# Side-chain changes in a minibinder against a DjlA domain protein

A protein surface that mixes exposed hydrocarbon with charges and amides poses a chemical problem: a binder must cover the greasy parts without stranding polar groups away from water or a partner. Here that surface is a mostly helical site on a co-chaperone DjlA N-terminal domain-containing protein from Bacteroidota.

Target sequence: MPNNRTNKTIAGYHLLMILSAVDYRIGAEEDAVIRDYIVEEFPFRVNLDKQMDIISNLRHDEWENHFQKMMDDFYDDSTEAERDSLLRFAIKLSAADNVITKEENYYLNLLFNAWKPE

Starting binder: SYITDEELYIIGKYFKAMNYLSNEDYEKSLKLMEKVKKLFEKVGASEKTMSLVDKNIEEIKSKIKEAQ

Predicted structure:
Amino acid sequence: MPNNRTNKTIAGYHLLMILSAVDYRIGAEEDAVIRDYIVEEFPFRVNLDKQMDIISNLRHDEWENHFQKMMDDFYDDSTEAERDSLLRFAIKLSAADNVITKEENYYLNLLFNAWKPE
Amino acid sequence: SYITDEELYIIGKYFKAMNYLSNEDYEKSLKLMEKVKKLFEKVGASEKTMSLVDKNIEEIKSKIKEAQ
């Protein structure tokens, strides 16, 4: 269903926010850092407040399926360079406090397995 | 602070090794993590990175010993 595809700007925001949320880093500072990256890398105007509301209403048992859809949508709308950029930022975001949780490791592995299979 | 293409590749292998560990596939995890250590050494990875990888290798070896 092509018309239901999330563009790379929104999908990228969702991916990064879920990665932050699994590490309990869901503050105004973390959101600002992610938004700064998104607007710098993807200069399309989007309503990120609406997107944050959508993400905050996800039940935890919906996160994996949602993350998978956002990974697929980002892939279909992006270049390898843009995917590598998001991976680099995700690593920096995840390693900021020198701790990568088991759940965060799971989601990072999903990204790497899908986008850098070998 | 910049992650090179080669480092990004090695980091991908690191997460795969951690996924093997989470799935209790200790032998595959250890084999891959030891390869990851050599790859990070080759590119001159930071002391923090090397310490993290060494901690993981120790944990995996401990899990193998506990399973015996």

All structures and outcomes here are computed, and none is measured. Each variant is made from and compared with the template, the best design so far. The binder has 68 residues, so any higher residue number belongs to the target.

1. With L8H/G12Q/K13N/K48Y, predicted affinity falls sharply. In the starting binder's first helix, Leu8 rests against the target's Asp84, Arg88 and Phe112, and Lys13 forms a salt bridge with Glu118. The variant cannot be placed reliably on the target. A more polar side chain at position 8 and the lost charge at 13 are plausible causes, though neither is tested alone.

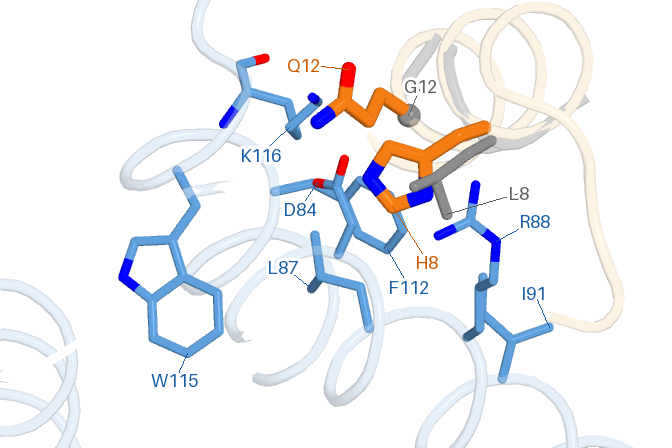
L8H and G12Q laid onto the template's pose near target Asp84, Arg88 and Phe112, with old side chains gray, new ones orange and target residues blue. In every panel, a dashed line is a polar contact in that particular model; some don't hold up in repeat predictions, and the text doesn't count them.

2. G12A/F15L/K16N/D25E is predicted to be harmful. The binder's Phe15, also in the first helix, lies against target Ile100, Asn105, Leu108, Asn109 and Phe112. Leucine keeps the hydrophobic character but offers less surface than the ring. With no dependable model of this complex, its effect cannot be separated from those of the other changes.

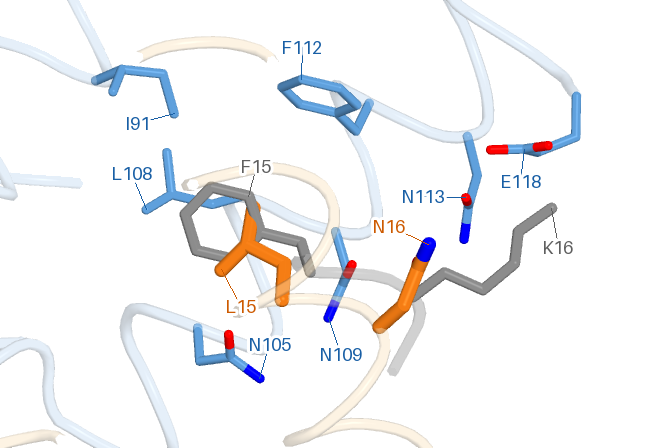
F15L and K16N, with target Asn105, Leu108, Asn109, Phe112 and Glu118.

3. The K16E/K48Y variant is expected to be a weaker binder. Both binder lysines sit at the margin of the interface, Lys16 grazing target Glu118 and nearby residues, and Lys48, in the third helix, brushing Asn98. The new binding geometry is uncertain, but a glutamate at position 16 could be repelled by Glu118.

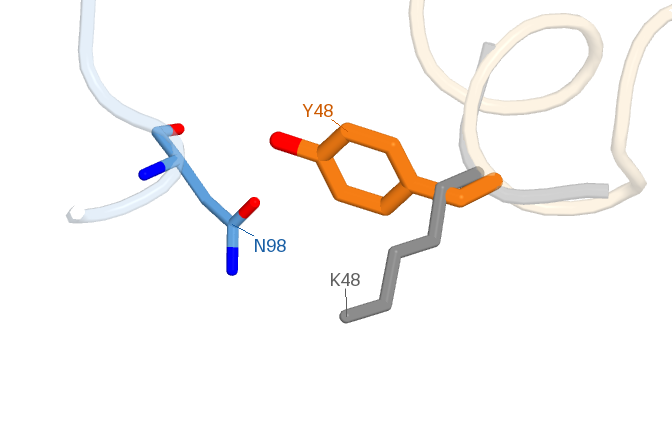
K48Y laid onto the template's pose beside target Asn98.

4. L8F/I11T/K13E/F15D is predicted to destabilize the complex severely. In the template, Ile11 meets target Ile91 and Phe112, forming a hydrophobic stripe with Leu8 and Phe15 on successive helical turns. No reliable pose emerges for the variant. Aspartate at 15 would be costly to bury among nonpolar residues, and glutamate at 13 would face a like charge on target Glu118.

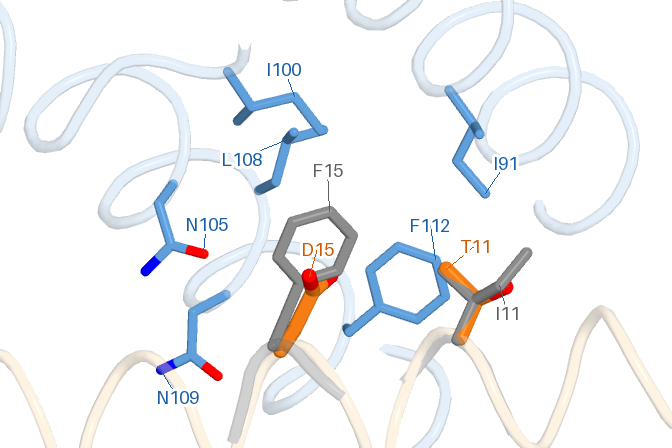
F15D and I11T laid onto the template's pose near target Ile91, Ile100, Leu108 and Phe112.

5. Predicted affinity falls steeply with I3M/I11L/F15L/N19T. The template's Ile3, in the loop before the first helix, leans on target Arg88 and Ile91, while Asn19 touches Asn109. The variant's own contacts are unresolved. Positions 3, 11 and 15 all stay hydrophobic, so shape may matter as well as greasiness, although the loss of the amide at 19 could also contribute.

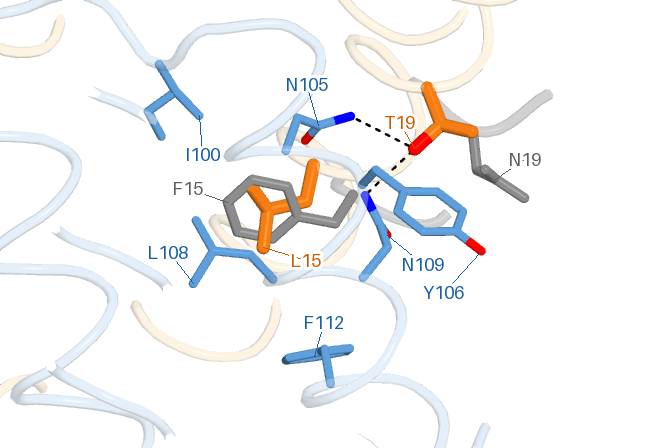
F15L and N19T among target Ile100, Asn105, Leu108, Asn109 and Phe112.

6. Y2W/I3Y is predicted to destabilize the complex. The binder's Tyr2 and Ile3 both lie against target Arg88, and Ile3 also makes a backbone hydrogen bond with it. Larger aromatic groups may be hard to fit while holding the loop in that position, but the variant's placement is too uncertain to confirm this. The starting design remains the template.

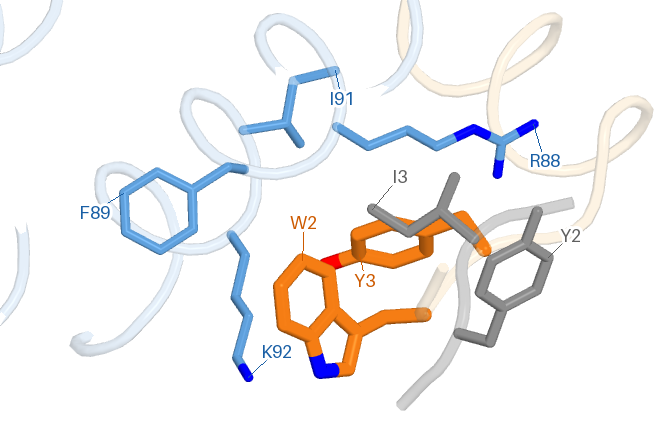
I3Y and Y2W, with target Arg88, Phe89, Ile91 and Lys92.

7. With Y2D/D5S/S22T/D25E, predicted affinity rises. Binder Asp2 trades tyrosine's contact with target Arg88 for a salt bridge to Lys92. Ser5 gives up a salt bridge to Arg88 but removes a negative charge near Asp84, Thr22 settles against Lys102, and Glu25 makes no lasting contact. Elsewhere, Phe15 gains a backbone hydrogen bond with Asn105, while Ile11 loses touch with Phe112. Better charge matching may explain the gain, though no change is isolated. This variant becomes the template.

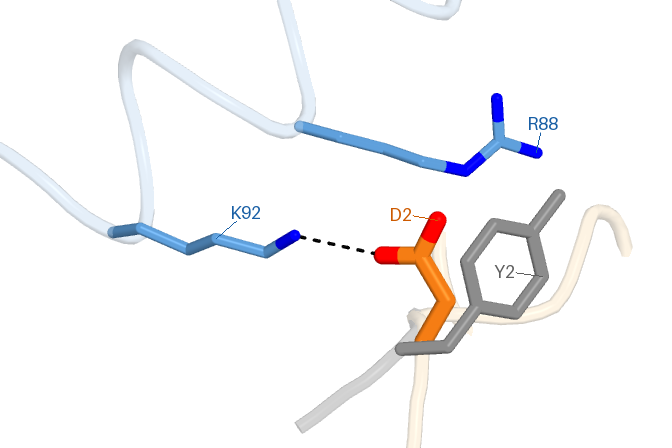
Y2D beside target Arg88 and Lys92.

8. I3Q/L8K is expected to give a much weaker binder. In the new template, Ile3 covers target Ile91, and Leu8 nestles among Asp84, Leu87, Arg88 and Phe112. The variant finds no convincing pose. Both changes put polar groups where hydrocarbon sat, and lysine would bring a positive charge close to Arg88, which probably suits this patch poorly.

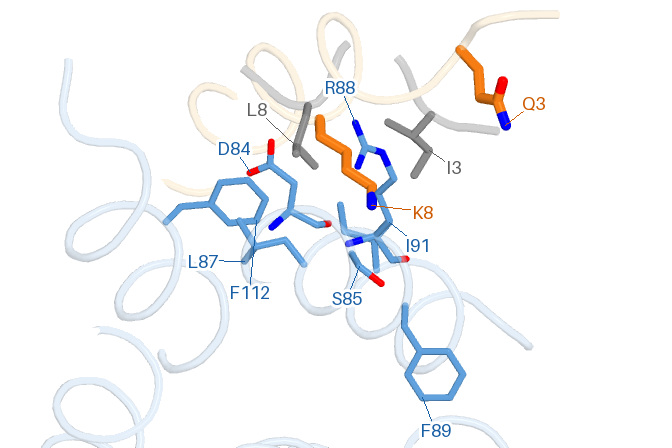
L8K and I3Q laid onto the template's pose near target Asp84, Leu87, Arg88, Ile91 and Phe112.

9. The pair I3R/F15W is predicted to be very harmful. Arginine would place a like charge where the binder's Ile3 meets target Arg88. Tryptophan may be too large for the space that Phe15 occupies among Ile100, Asn105, Leu108 and Phe112. Both explanations are inferred from the template, since the variant has no trustworthy pose.

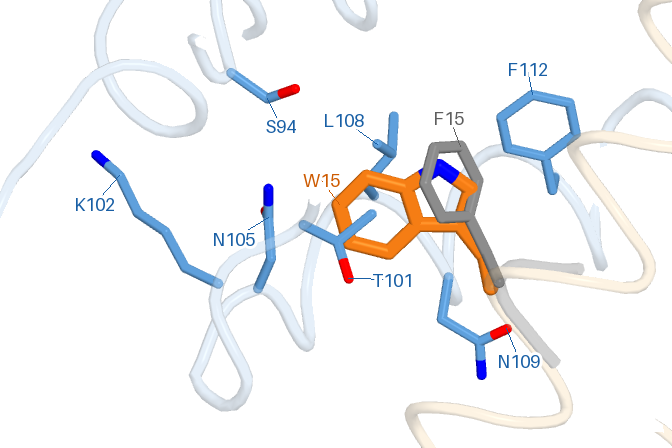
F15W, with target Lys102, Asn105, Leu108, Asn109 and Phe112.

10. The modelled interface deteriorates with I3F/G12M/F15L/M18K. Binder Phe3 keeps the backbone hydrogen bond with target Arg88 but loses Ile91, and Leu15 loses Leu108 while adding a backbone hydrogen bond with Asn109. Met12 reaches Phe112 and Lys116, yet Leu8 no longer rests on Phe112. Lys18, like the methionine before it, only skims Asn105. The added contacts apparently fail to repay the lost hydrophobic packing.

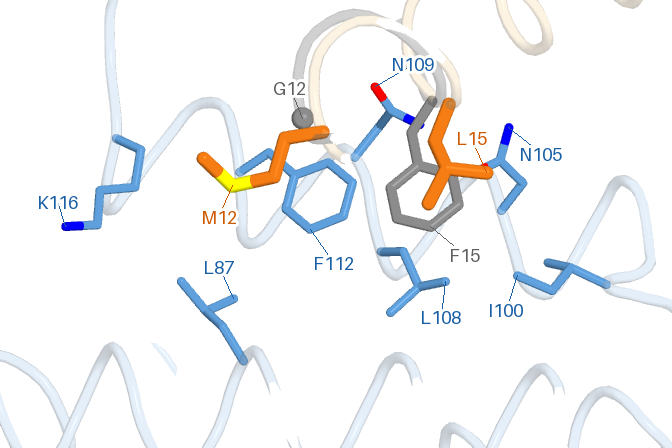
F15L and G12M among target Ile100, Leu108, Asn109, Phe112 and Lys116.

11. Predicted affinity falls with S5E/F15L. Binder Leu15 holds on to target Leu108 and Phe112 but no longer reaches Ile100, and both it and Lys16 gain backbone hydrogen bonds with Asn109. Glu5 hardly engages Arg88, so it may return negative charge to the neighborhood of Asp84 without a compensating salt bridge. Extra hydrogen bonds do not guarantee a better design.

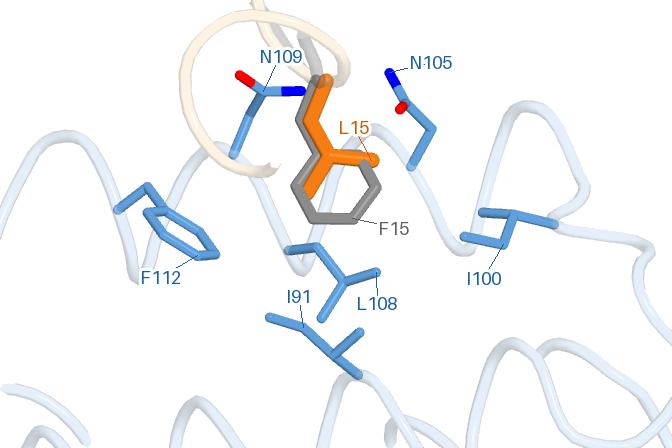
F15L, with target Ile91, Ile100, Asn105, Leu108, Asn109 and Phe112.

12. F15L/T22S is predicted to stabilize the complex. Binder Leu15 again gives up target Ile100, keeps Leu108 and Phe112, and makes backbone hydrogen bonds with Asn105 and Asn109. Ser22 maintains the contact with Lys102, and Ser5 gains a hydrogen bond to Arg88. Since the previous variant has the same leucine, the difference between them points to positions 5 and 22, and leucine is evidently acceptable at 15 in this setting. Both changes enter the template.

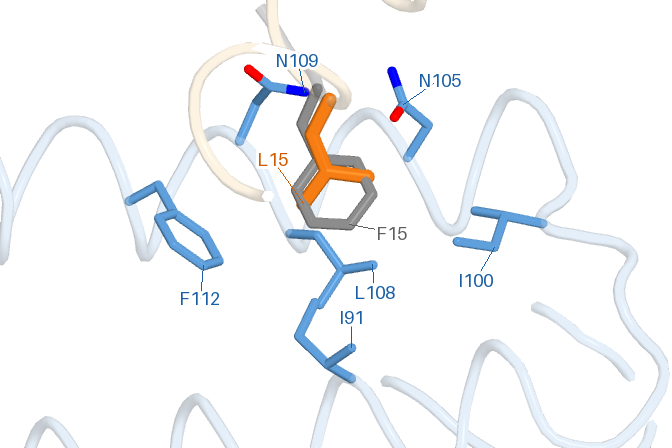
F15L near target Ile100, Asn105, Leu108, Asn109 and Phe112.

13. S5L/E7D/K16E/Y26F brings a large fall in predicted affinity. The template's Ser5 hydrogen bonds to target Arg88, and its Lys16 now forms a salt bridge with Glu118. A leucine side chain cannot make the former, and glutamate would turn the latter into repulsion, though the variant cannot be positioned with confidence. Binder Glu7 and Tyr26 have no persistent target contacts, so any effect there is probably indirect.

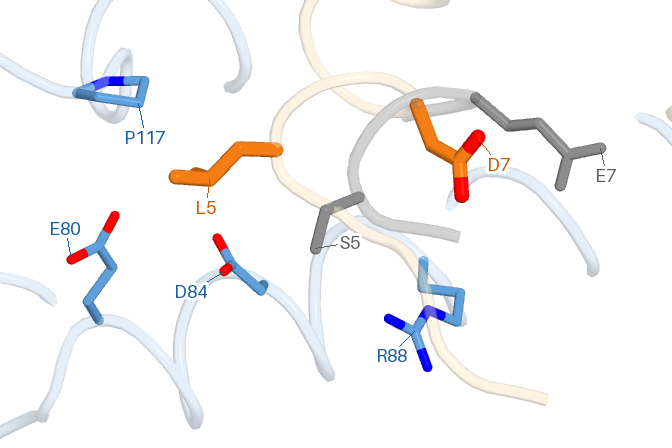
S5L and E7D, with target Glu80, Asp84, Arg88 and Pro117.

14. With S5Q/E7D/K16N/N19Q, the modelled interface deteriorates greatly. Binder Gln5 hydrogen bonds to target Asp84 and Lys116 in place of Arg88, and Asn16 exchanges the Glu118 salt bridge for a hydrogen bond to Asn109. Gln19 only grazes Asn109, where asparagine sat closely. Ile11 regains Phe112, but Leu8 loses Leu87, Lys13 loses its packing against Glu118, and Leu15 loses its backbone bond with Asn109. The new polar contacts seem to come at the expense of the wider fit.

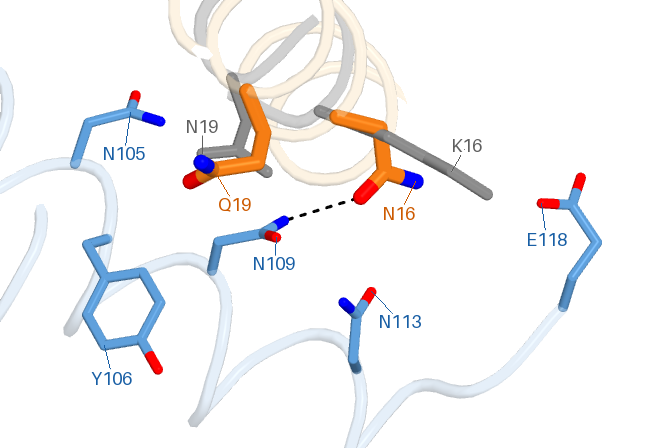
N19Q and K16N among target Asn105, Tyr106, Asn109, Asn113 and Glu118.

15. I11L/L15H is predicted to be strongly destabilizing. In the template, Ile11 touches target Ile91, and Leu15 covers Leu108 and Phe112. No credible arrangement is found for the variant. Histidine would bring polar ring nitrogens onto a nonpolar surface, and moving the side-chain branch at position 11 may spoil the fit against Ile91.

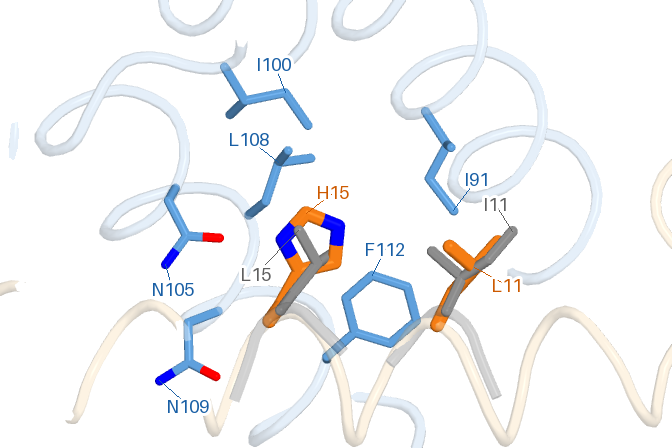
L15H and I11L, with target Ile91, Ile100, Leu108 and Phe112.

16. The L15F/S22W variant is expected to be a stronger binder. The binder's Phe15 keeps target Leu108 and Phe112 and extends its packing to Ile91, Ile100, Asn105 and Asn109. The backbone hydrogen bond with Asn105 stays, while that with Asn109 goes. Trp22 lies against Lys102, as serine did, and its broad ring plausibly covers more of the lysine's hydrocarbon stem. Both changes are carried forward.

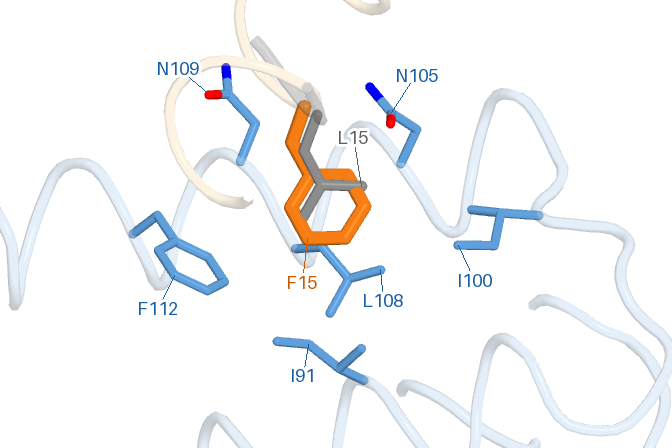
L15F among target Ile91, Ile100, Asn105, Leu108, Asn109 and Phe112.

17. L8D/N19H is predicted to be highly harmful. The template's Leu8 sits against target Asp84, Leu87, Arg88 and Phe112, and its Asn19 against Asn109. The variant's pose is unreliable, but aspartate at 8 would remove hydrophobic contact and set a carboxylate beside Asp84. The bulkier histidine at 19 may add to the cost.

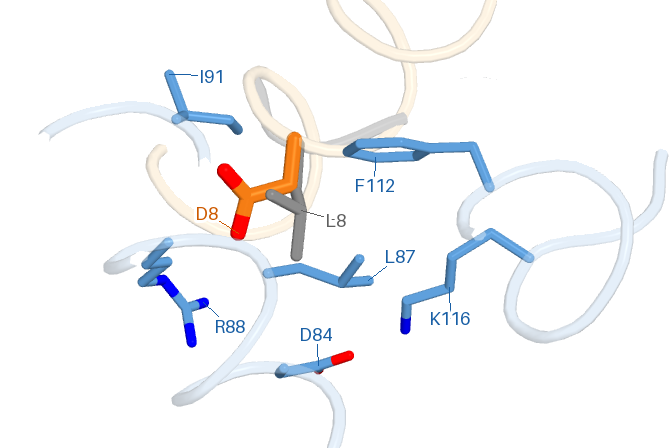
L8D laid onto the template's pose near target Asp84, Leu87, Arg88 and Phe112.

18. With F15L/N23L, predicted affinity falls. Binder Leu15 retains target Leu108 and Phe112 and the backbone hydrogen bond with Asn105, but lacks the ring's reach to Ile91 and Ile100. Position 23 has no consistent target contact before or after. Reduced packing at 15 is therefore the likelier cause, although an indirect effect of Leu23 remains possible.

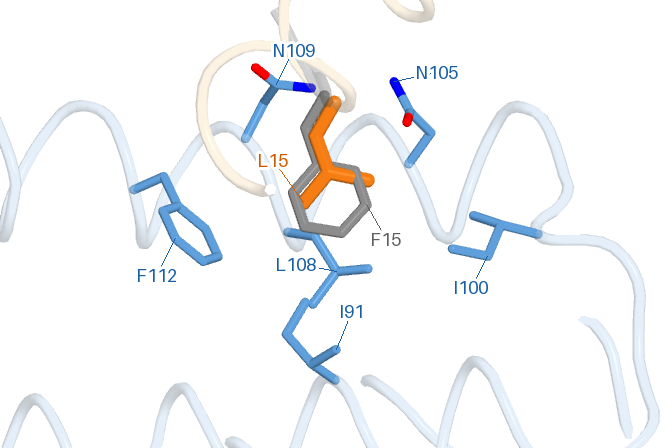
F15L beside target Ile91, Ile100, Asn105, Leu108 and Phe112.

The best design overall is variant 16, which carries Y2D/D5S/S22W/D25E relative to the start and has a much higher predicted affinity. Its interface is modelled with confidence. It differs from variant 7 only at position 22, so the predictions prefer tryptophan to threonine there.

Final binder: SDITSEELYIIGKYFKAMNYLWNEEYEKSLKLMEKVKKLFEKVGASEKTMSLVDKNIEEIKSKIKEAQ

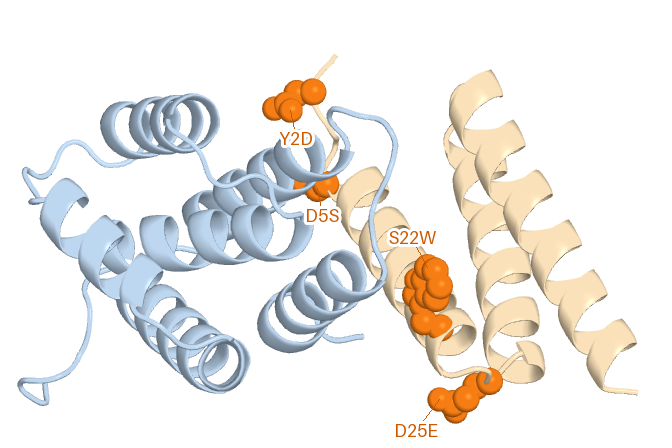
The whole final complex, with the target pale blue, the binder pale orange and the side chains that differ from the start as orange spheres.

Against this target, the predictions favor a hydrophobic stripe made of binder Ile3, Leu8, Ile11 and Phe15, covering target Leu87, Arg88, Ile91, Ile100, Leu108 and Phe112. Backbone hydrogen bonds with Arg88 and Asn105 accompany it. Branched aliphatic side chains suit positions 3, 8 and 11. At 15, phenylalanine reaches furthest across the site, while leucine can serve in some combinations.

Around the stripe, the favored binder has Asp2 pairing with target Lys92, a small neutral serine at 5 near Asp84 and Arg88, and lysines at 13 and 16 toward Glu118. Asn19 rests on Asn109, Trp22 lies against Lys102, and Lys48 hydrogen bonds to Asn98. The predictions disfavor variants with polar, charged or larger aromatic residues in the stripe, and those that give up the positive charge at 13 or 16. Because the changes come in groups, these preferences are firmer as a pattern than at any single position.